# Reviewing a minibinder for L-rhamnose 1-epimerase

The binder covers a helical stretch of L-rhamnose 1-epimerase from Actinomycetes, where leucine, proline, isoleucine and alanine side chains form a largely nonpolar surface. An aspartate sits at one end, and loops bearing polar and charged residues border the other. The starting design is a 69-residue minibinder that lays two helices across this site.

Target sequence: MRRAGAVIGLRGSAIAEYERYHREVWPDVLAAISAAGIRTYSIYRYGTLLFSYWEYEGTDYEGDLAALDLIPACIEWNALMATLQAPVDGAEQARWLPLPEVFHLDGLRD

Starting binder sequence: SEEMKQLRKQYKTLKRVFYKLINELPDGKETGSMSPKQLEEMEKGIEEVYKEMYEVAEKLIEEREKRAQ

Co-folded model of the target and the binder:
């Protein structure tokens, strides 16, 4: 199981619209995410910062993400999200910036 | 393959250009010194890059499917 955390900015004028879209993510996008091996995927907002976390189950992380990036519904979804997102302070482009994991605990209390 | 490698490179470049142009769009009413005509031209340019990006993605998908058969 591979874990990934990331951060991206959100345009202040787009907060309500971004959250509205994520209350009902397009079914083809959800199916594509699942088919890529993503098992858990959450996005959190703090002001104009978005933080994502996901867990991947598979054998070729980079390959599965590259294939996900090419799915037509995902291309359309990501292009739409790009109109709402913003660069993190100091970045040149709005993109999900990977974050180093500083702590992890598996379910040790089963 | 060299063809898949070139298509992937082309896609990555077009995607980078697309996202850069999107980031340059004004936020709400903050058009700065950009006229309505300049904004329209910028949006048209973005649409053209998106179309190219999508066409390259289709070629990549098609090439992948040929190799899987």
């Amino acid at each position: 199981m591979r874990r990934a955390g990331a951060v991206i900015g959100l345009r202040g004028s787009a907060i309500a619209e971004y959250e509205r879209y994520h209350r009902e993510v397009w079914p083809d996008v959800l199916a594509a995410i699942s088919a890529a091996g993503i098992r858990t995927y959450s996005i959190y907002r703090y002001g104009t910062l978005l933080f994502s976390y996901w867990e991947y189950e598979g054998t070729d992380y980079e390959g599965d993400l590259a294939a996900l990036d090419l799915i037509p519904a995902c291309i359309e979804w990501n292009a739409l999200m790009a109109t709402l997102q913003a660069p993190v302070d100091g970045a040149e482009q709005a993109r999900w910036l990977p974050l180093p994991e500083v702590f992890h605990l598996d379910g040790l209390r089963d | 393959s060299e063809e898949m490698k070139q298509l992937r490179k082309q896609y990555k470049t077009l995607k980078r250009v697309f996202y850069k142009l999107i980031n340059e769009l004004p936020d709400g009413k903050e058009t700065g010194s950009m006229s309505p005509k300049q904004l329209e031209e910028m949006e048209k340019g973005i649409e053209e890059v998106y179309k190219e990006m999508y066409e390259v993605a289709e070629k990549l998908i098609e090439e992948r499917e040929k190799r899987a058969q």

Binder helix 1 runs from target D69 and L70, past A79 and A82, to the loop carrying R11 and S13. Helix 2 covers target L70, P72, I75 and A79. All structures here are modeled, and every effect on binding is a prediction rather than a measurement. Each step alters the binder and is compared with the parent, the best design up to that point.

## 1. Q to R at position 10

Predicted affinity is essentially unchanged, so the parent stays. Neither side chain makes a lasting contact with the target, and the added charge has no evident partner.

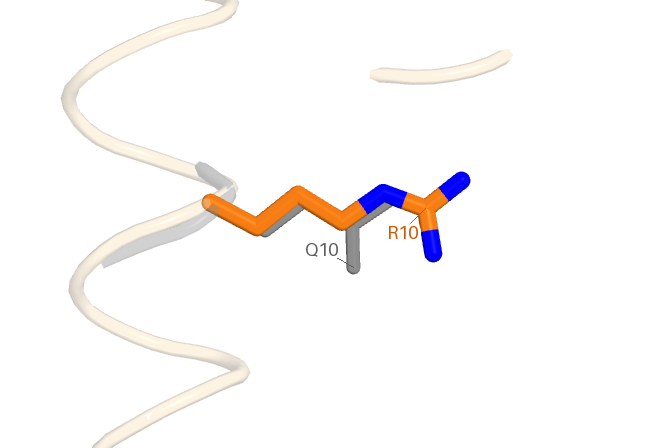
Q to R at binder position 10, with the old side chain gray and the new one orange; target residues, otherwise blue, are too distant to appear. Throughout, dashed lines are the polar contacts of just the one model drawn; some don't hold up in repeat predictions, and the text doesn't count them.

## 2. Y to L at position 50

Predicted affinity rises, and L50 is carried forward. On helix 2, tyrosine rests against target I75 and A79, whereas leucine reaches only A79. Binder Y54 gains a hydrogen bond to the target E76 backbone and binder A57 meets target L70, while the binder L25 backbone loses its bond to target R11. The smaller side chain may let helix 2 settle closer.

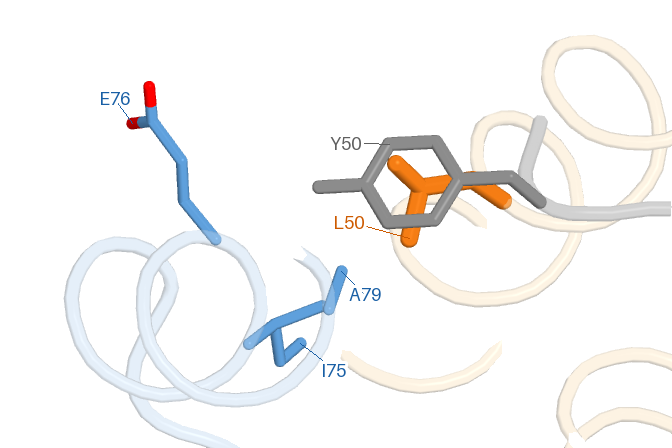
Y to L at binder position 50, beside target I75, E76 and A79.

## 3. Y to F at position 11 and D to N at position 27

Predicted affinity falls sharply, and the pair is dropped. In the parent, binder Y11 lies against target L70 and hydrogen-bonds to the D69 backbone, while binder D27 touches target R11 and hydrogen-bonds to S13. The variant cannot be placed reliably on the target. Losing the hydroxyl, the negative charge or both could be responsible.

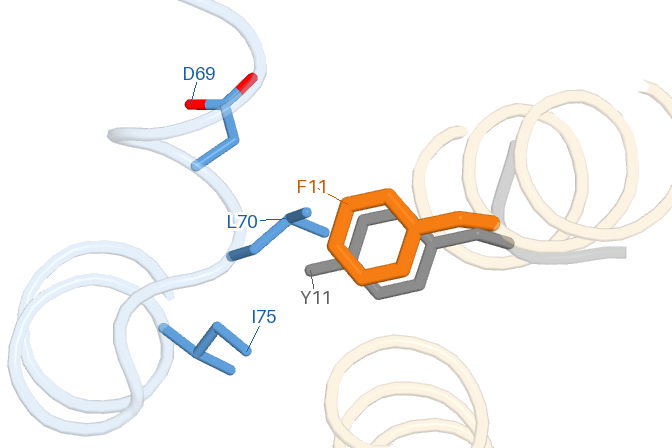
Y to F at binder position 11, with target D69, L70 and I75.

## 4. K to V at position 20

The predicted effect is negative, so K20 stays. Both residues only graze target Q93 from helix 1. Elsewhere, binder D27 loses its packing against target R11, and binder Y54 its hydrogen bond to target E76. The contacts at position 20 itself do not explain the decline.

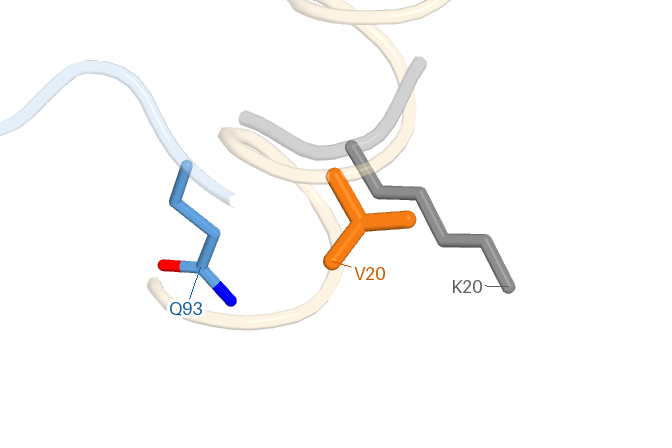
K to V at binder position 20, near target Q93.

## 5. I to V at position 22 and D to N at position 27

This variant is expected to be a much weaker binder and is set aside. Binder I22, on helix 1, sits against target A82 and T83, with its backbone bonded to R11. No dependable binding arrangement emerges after the substitutions. Asparagine at position 27 recurs from step 3, casting suspicion on the lost charge, though neither step isolates it.

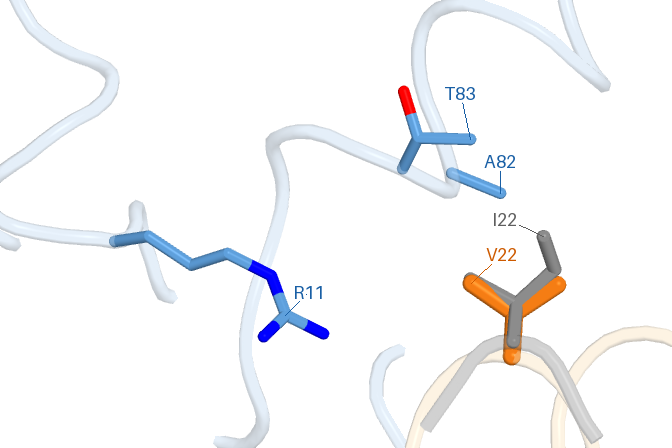
I to V at binder position 22, among target R11, A82 and T83.

## 6. R to K at position 8 and F to Y at position 18

Predicted affinity decreases steeply, and the parent stands. On helix 1, binder R8 has no persistent target contact, while F18 presses against target A79. The variant's placement is uncertain. A hydroxyl forced into a nonpolar contact is a plausible cause, but the lysine cannot be excluded.

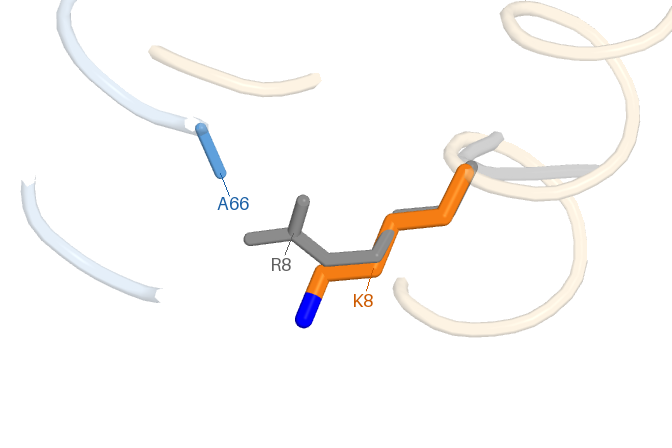
R to K at binder position 8, overlaid on the parent's pose near target A66.

## 7. I to V at position 22 and Y to F at position 54

Predicted affinity increases, and both substitutions enter the parent. Binder V22 preserves isoleucine's contacts with target A82, T83 and R11. On helix 2, F54 still covers target P72 and I75, and packs against E76 in place of tyrosine's hydrogen bond. Neither substitution can take sole credit, but valine's acceptance here points further toward position 27 as the problem in step 5.

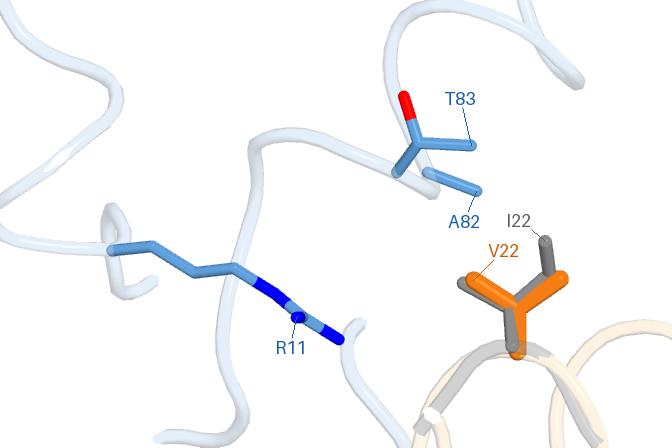
I to V at binder position 22, shown with target R11, A82 and T83.

## 8. R to A at position 16

The predicted effect is neutral, and R16 is retained. Arginine and alanine alike only brush target Q93, suggesting that the long side chain contributes little. A hydrogen bond appears between the binder P26 backbone and target R11 without evident benefit.

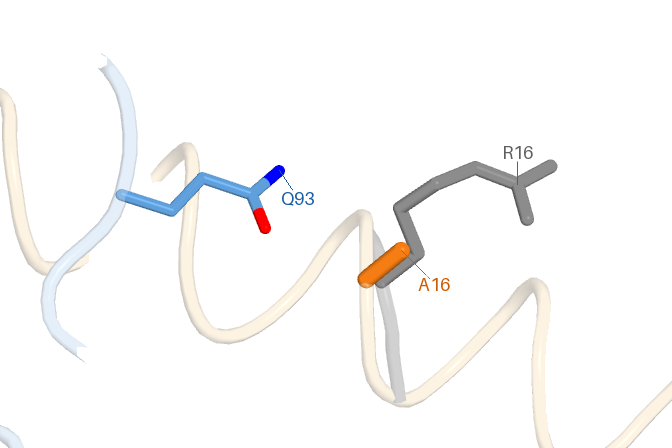
R to A at binder position 16, next to target Q93.

## 9. D to S at position 27

Predicted affinity falls a long way, so D27 stays. Aspartate lies against target R11 and hydrogen-bonds to S13; serine loses that bond and hardly reaches R11. Together with the asparagine variants, this single substitution suggests that a carboxylate matters beside the target's positively charged arginine.

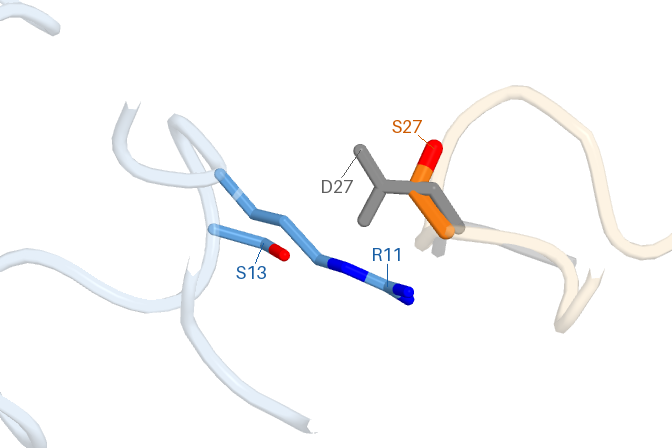
D to S at binder position 27, with target R11 and S13.

## 10. R to Y at position 64

Predicted affinity holds about level, and the parent is unchanged. Near the end of helix 2, arginine skims target A67 and L70, and tyrosine skims only L70. Binder N23 also loses contact with target P87. The ring apparently finds little to bury at this edge.

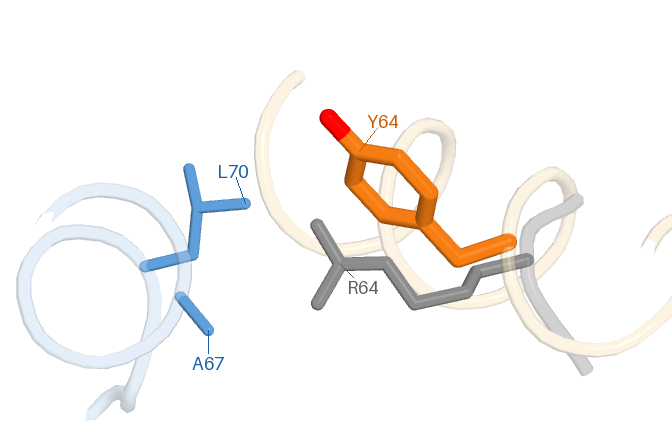
R to Y at binder position 64, near target A67 and L70.

## 11. L to S at position 25

The predicted effect is strongly negative, and L25 is kept. Leucine has only marginal contact with target R11, yet the serine variant has no well-defined position on the target. Direct contacts do not account for this; leucine may instead support the binder's own fold late in helix 1.

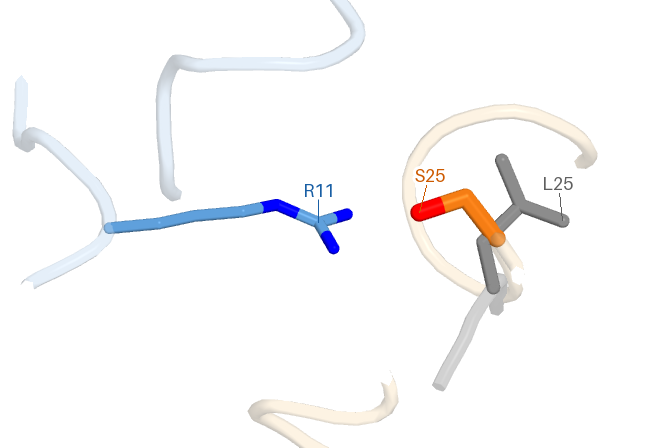
L to S at binder position 25, superimposed on the parent's pose beside target R11.

## 12. N to D at position 23

The variant is expected to be a stronger binder and becomes the parent. Aspartate keeps asparagine's contact with target P87 and adds a salt bridge to R95. Binder Y19 now also rests against that arginine. Since the old and new side chains are nearly the same size, charge pairing is the likely source of the gain.

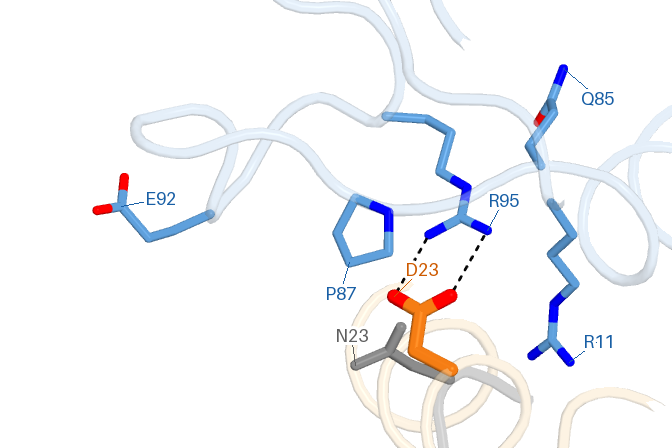
N to D at binder position 23, with target residues including R11, P87 and R95.

## 13. P to G at position 26

Predicted affinity rises, and G26 is carried forward. Both residues hydrogen-bond to target R11 through the backbone, but the surrounding contacts reorganize. Binder D27 and E30 gain salt bridges to that arginine, and the binder D23 backbone bonds to it in place of V22 and L25. Binder D27 gives up its bond to target S13. Replacing rigid proline with flexible glycine may let this segment close around the arginine.

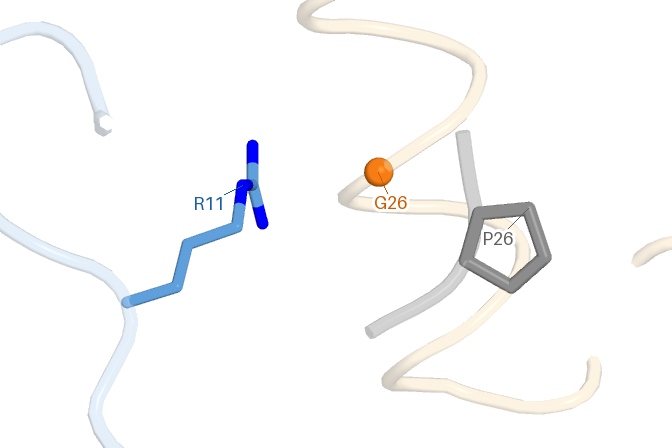
P to G at binder position 26, beside target R11.

## 14. F to L at position 18

A large decrease in predicted affinity leaves F18 in place. Phenylalanine covers target A79, which leucine scarcely reaches. Binder Y19 and D23 also lose target R95, and D23 loses target P87. The broad ring probably fills the space over the small alanine and helps seat helix 1.

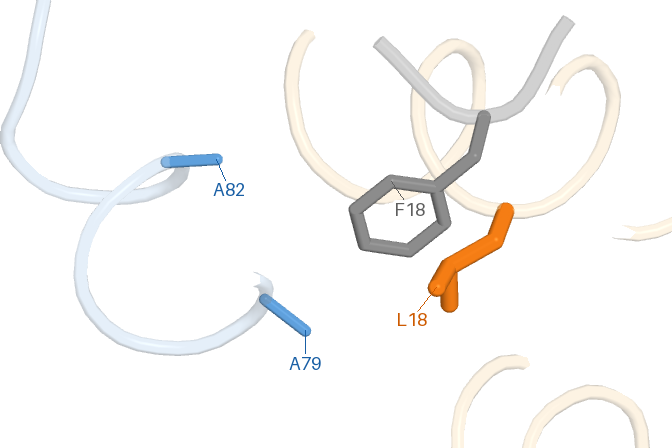
F to L at binder position 18, opposite target A79 and A82.

## 15. F to I at position 18

Predicted affinity falls heavily, and the substitution is discarded. With the ring over target A79 gone, the modeling yields no trustworthy complex. Both leucine and isoleucine are nonpolar, so hydrophobicity alone seems insufficient without phenylalanine's size and flat shape.

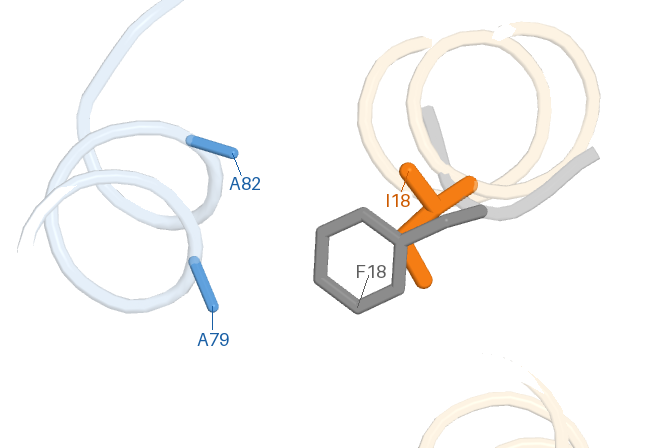
F to I at binder position 18, laid onto the parent's pose with target A79 and A82.

## 16. Y to W at position 19

Little changes in predicted affinity, so Y19 remains. Tyrosine contacts target A82 and R95, whereas tryptophan contacts A94 and R95. Either ring can lie against the arginine, and trading one alanine for another appears to be an even exchange.

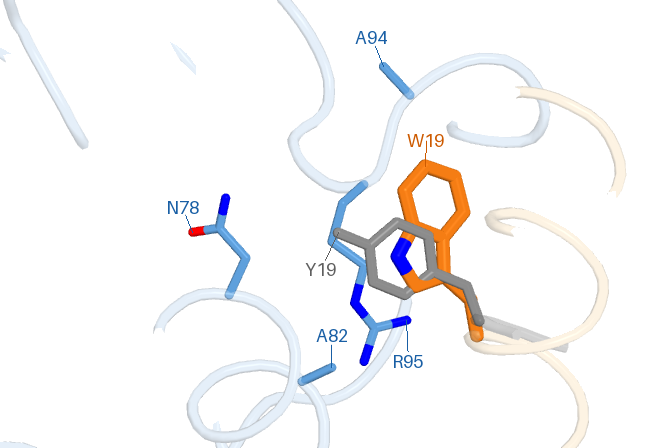
Y to W at binder position 19, among target N78, A82, A94 and R95.

## 17. R to A at position 16

On the current parent, the predicted effect is again negligible, and alanine is not adopted. Arginine's glancing contact with target Q93 disappears with no apparent cost, supporting the view that this position is peripheral.

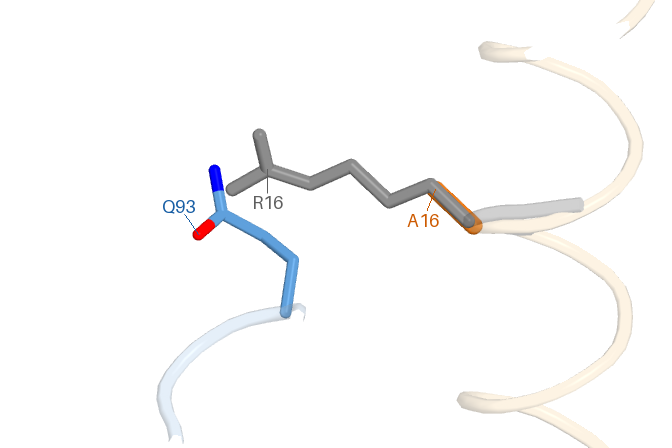
R to A at binder position 16, shown with target Q93.

## 18. R to L at position 16 and D to A at position 23

This variant is expected to be a far weaker binder, and neither substitution is kept. Leucine, like arginine, only grazes target Q93. Binder A23 keeps the backbone bond to target R11 but loses P87 and the R95 salt bridge. Binder Y19 also parts from target R95, and the binder G26 backbone loses its bond to target R11. Position 16 tolerates alanine, so removing D23 is the likelier cause, although it is not tested alone.

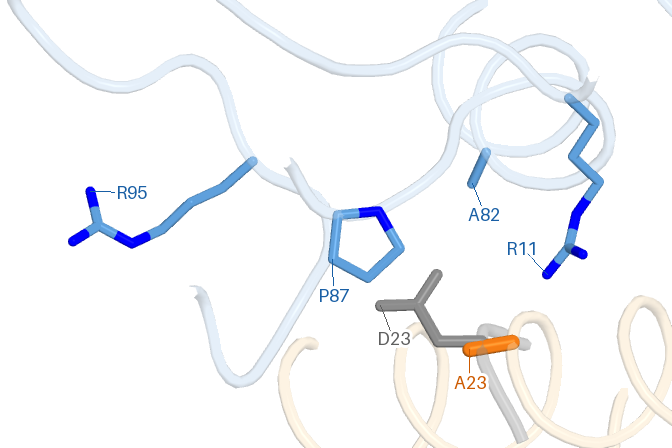
D to A at binder position 23, with target R11, A82, P87 and R95.

## The resulting design and what the target favors

The best design comes from step 13, with predicted affinity far above the start and a confidently modeled interface. It carries I to V at position 22, N to D at position 23, P to G at position 26, Y to L at position 50 and Y to F at position 54.

Final binder sequence: SEEMKQLRKQYKTLKRVFYKLVDELGDGKETGSMSPKQLEEMEKGIEEVLKEMFEVAEKLIEEREKRAQ

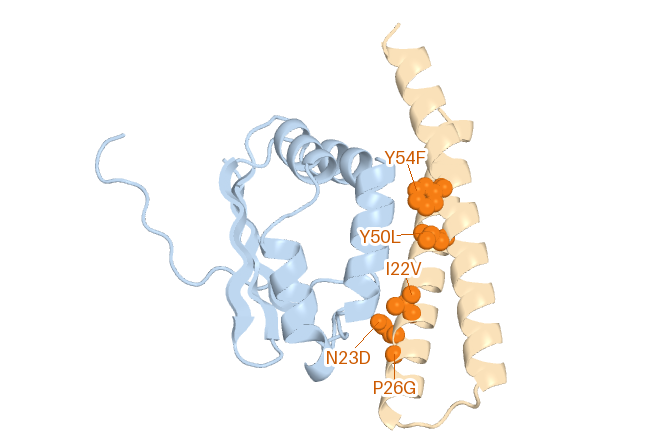
The final complex, with the target pale blue, the binder pale orange and side chains that differ from the start as orange spheres.

The predictions favor well-fitted nonpolar side chains over the target's helical surface. Binder F18 and L50 cover target A79, binder V22 covers target A82 and T83, and binder F54 covers target P72, I75 and E76. Binder Y11, A57, L60 and I61 gather around target L70, while Y11 and K15 make polar contacts with target D69; none of these positions is tested alone.

At the target's loops, the predictions favor acidic partners for the arginines: binder D23 for target R95, with an aromatic residue at binder position 19 alongside, and binder D27 and E30 for target R11, with glycine preferred to proline at binder position 26.

They argue against removing the carboxylates at binder positions 23 and 27, replacing F18 with an aliphatic residue, or putting serine at position 25, and less strongly against valine at position 20. Phenylalanine at position 11 and tyrosine at position 18 remain in doubt, since each appears only in a pair. Binder positions 10, 16 and 64 accept the substitutions tried, with no predicted gain.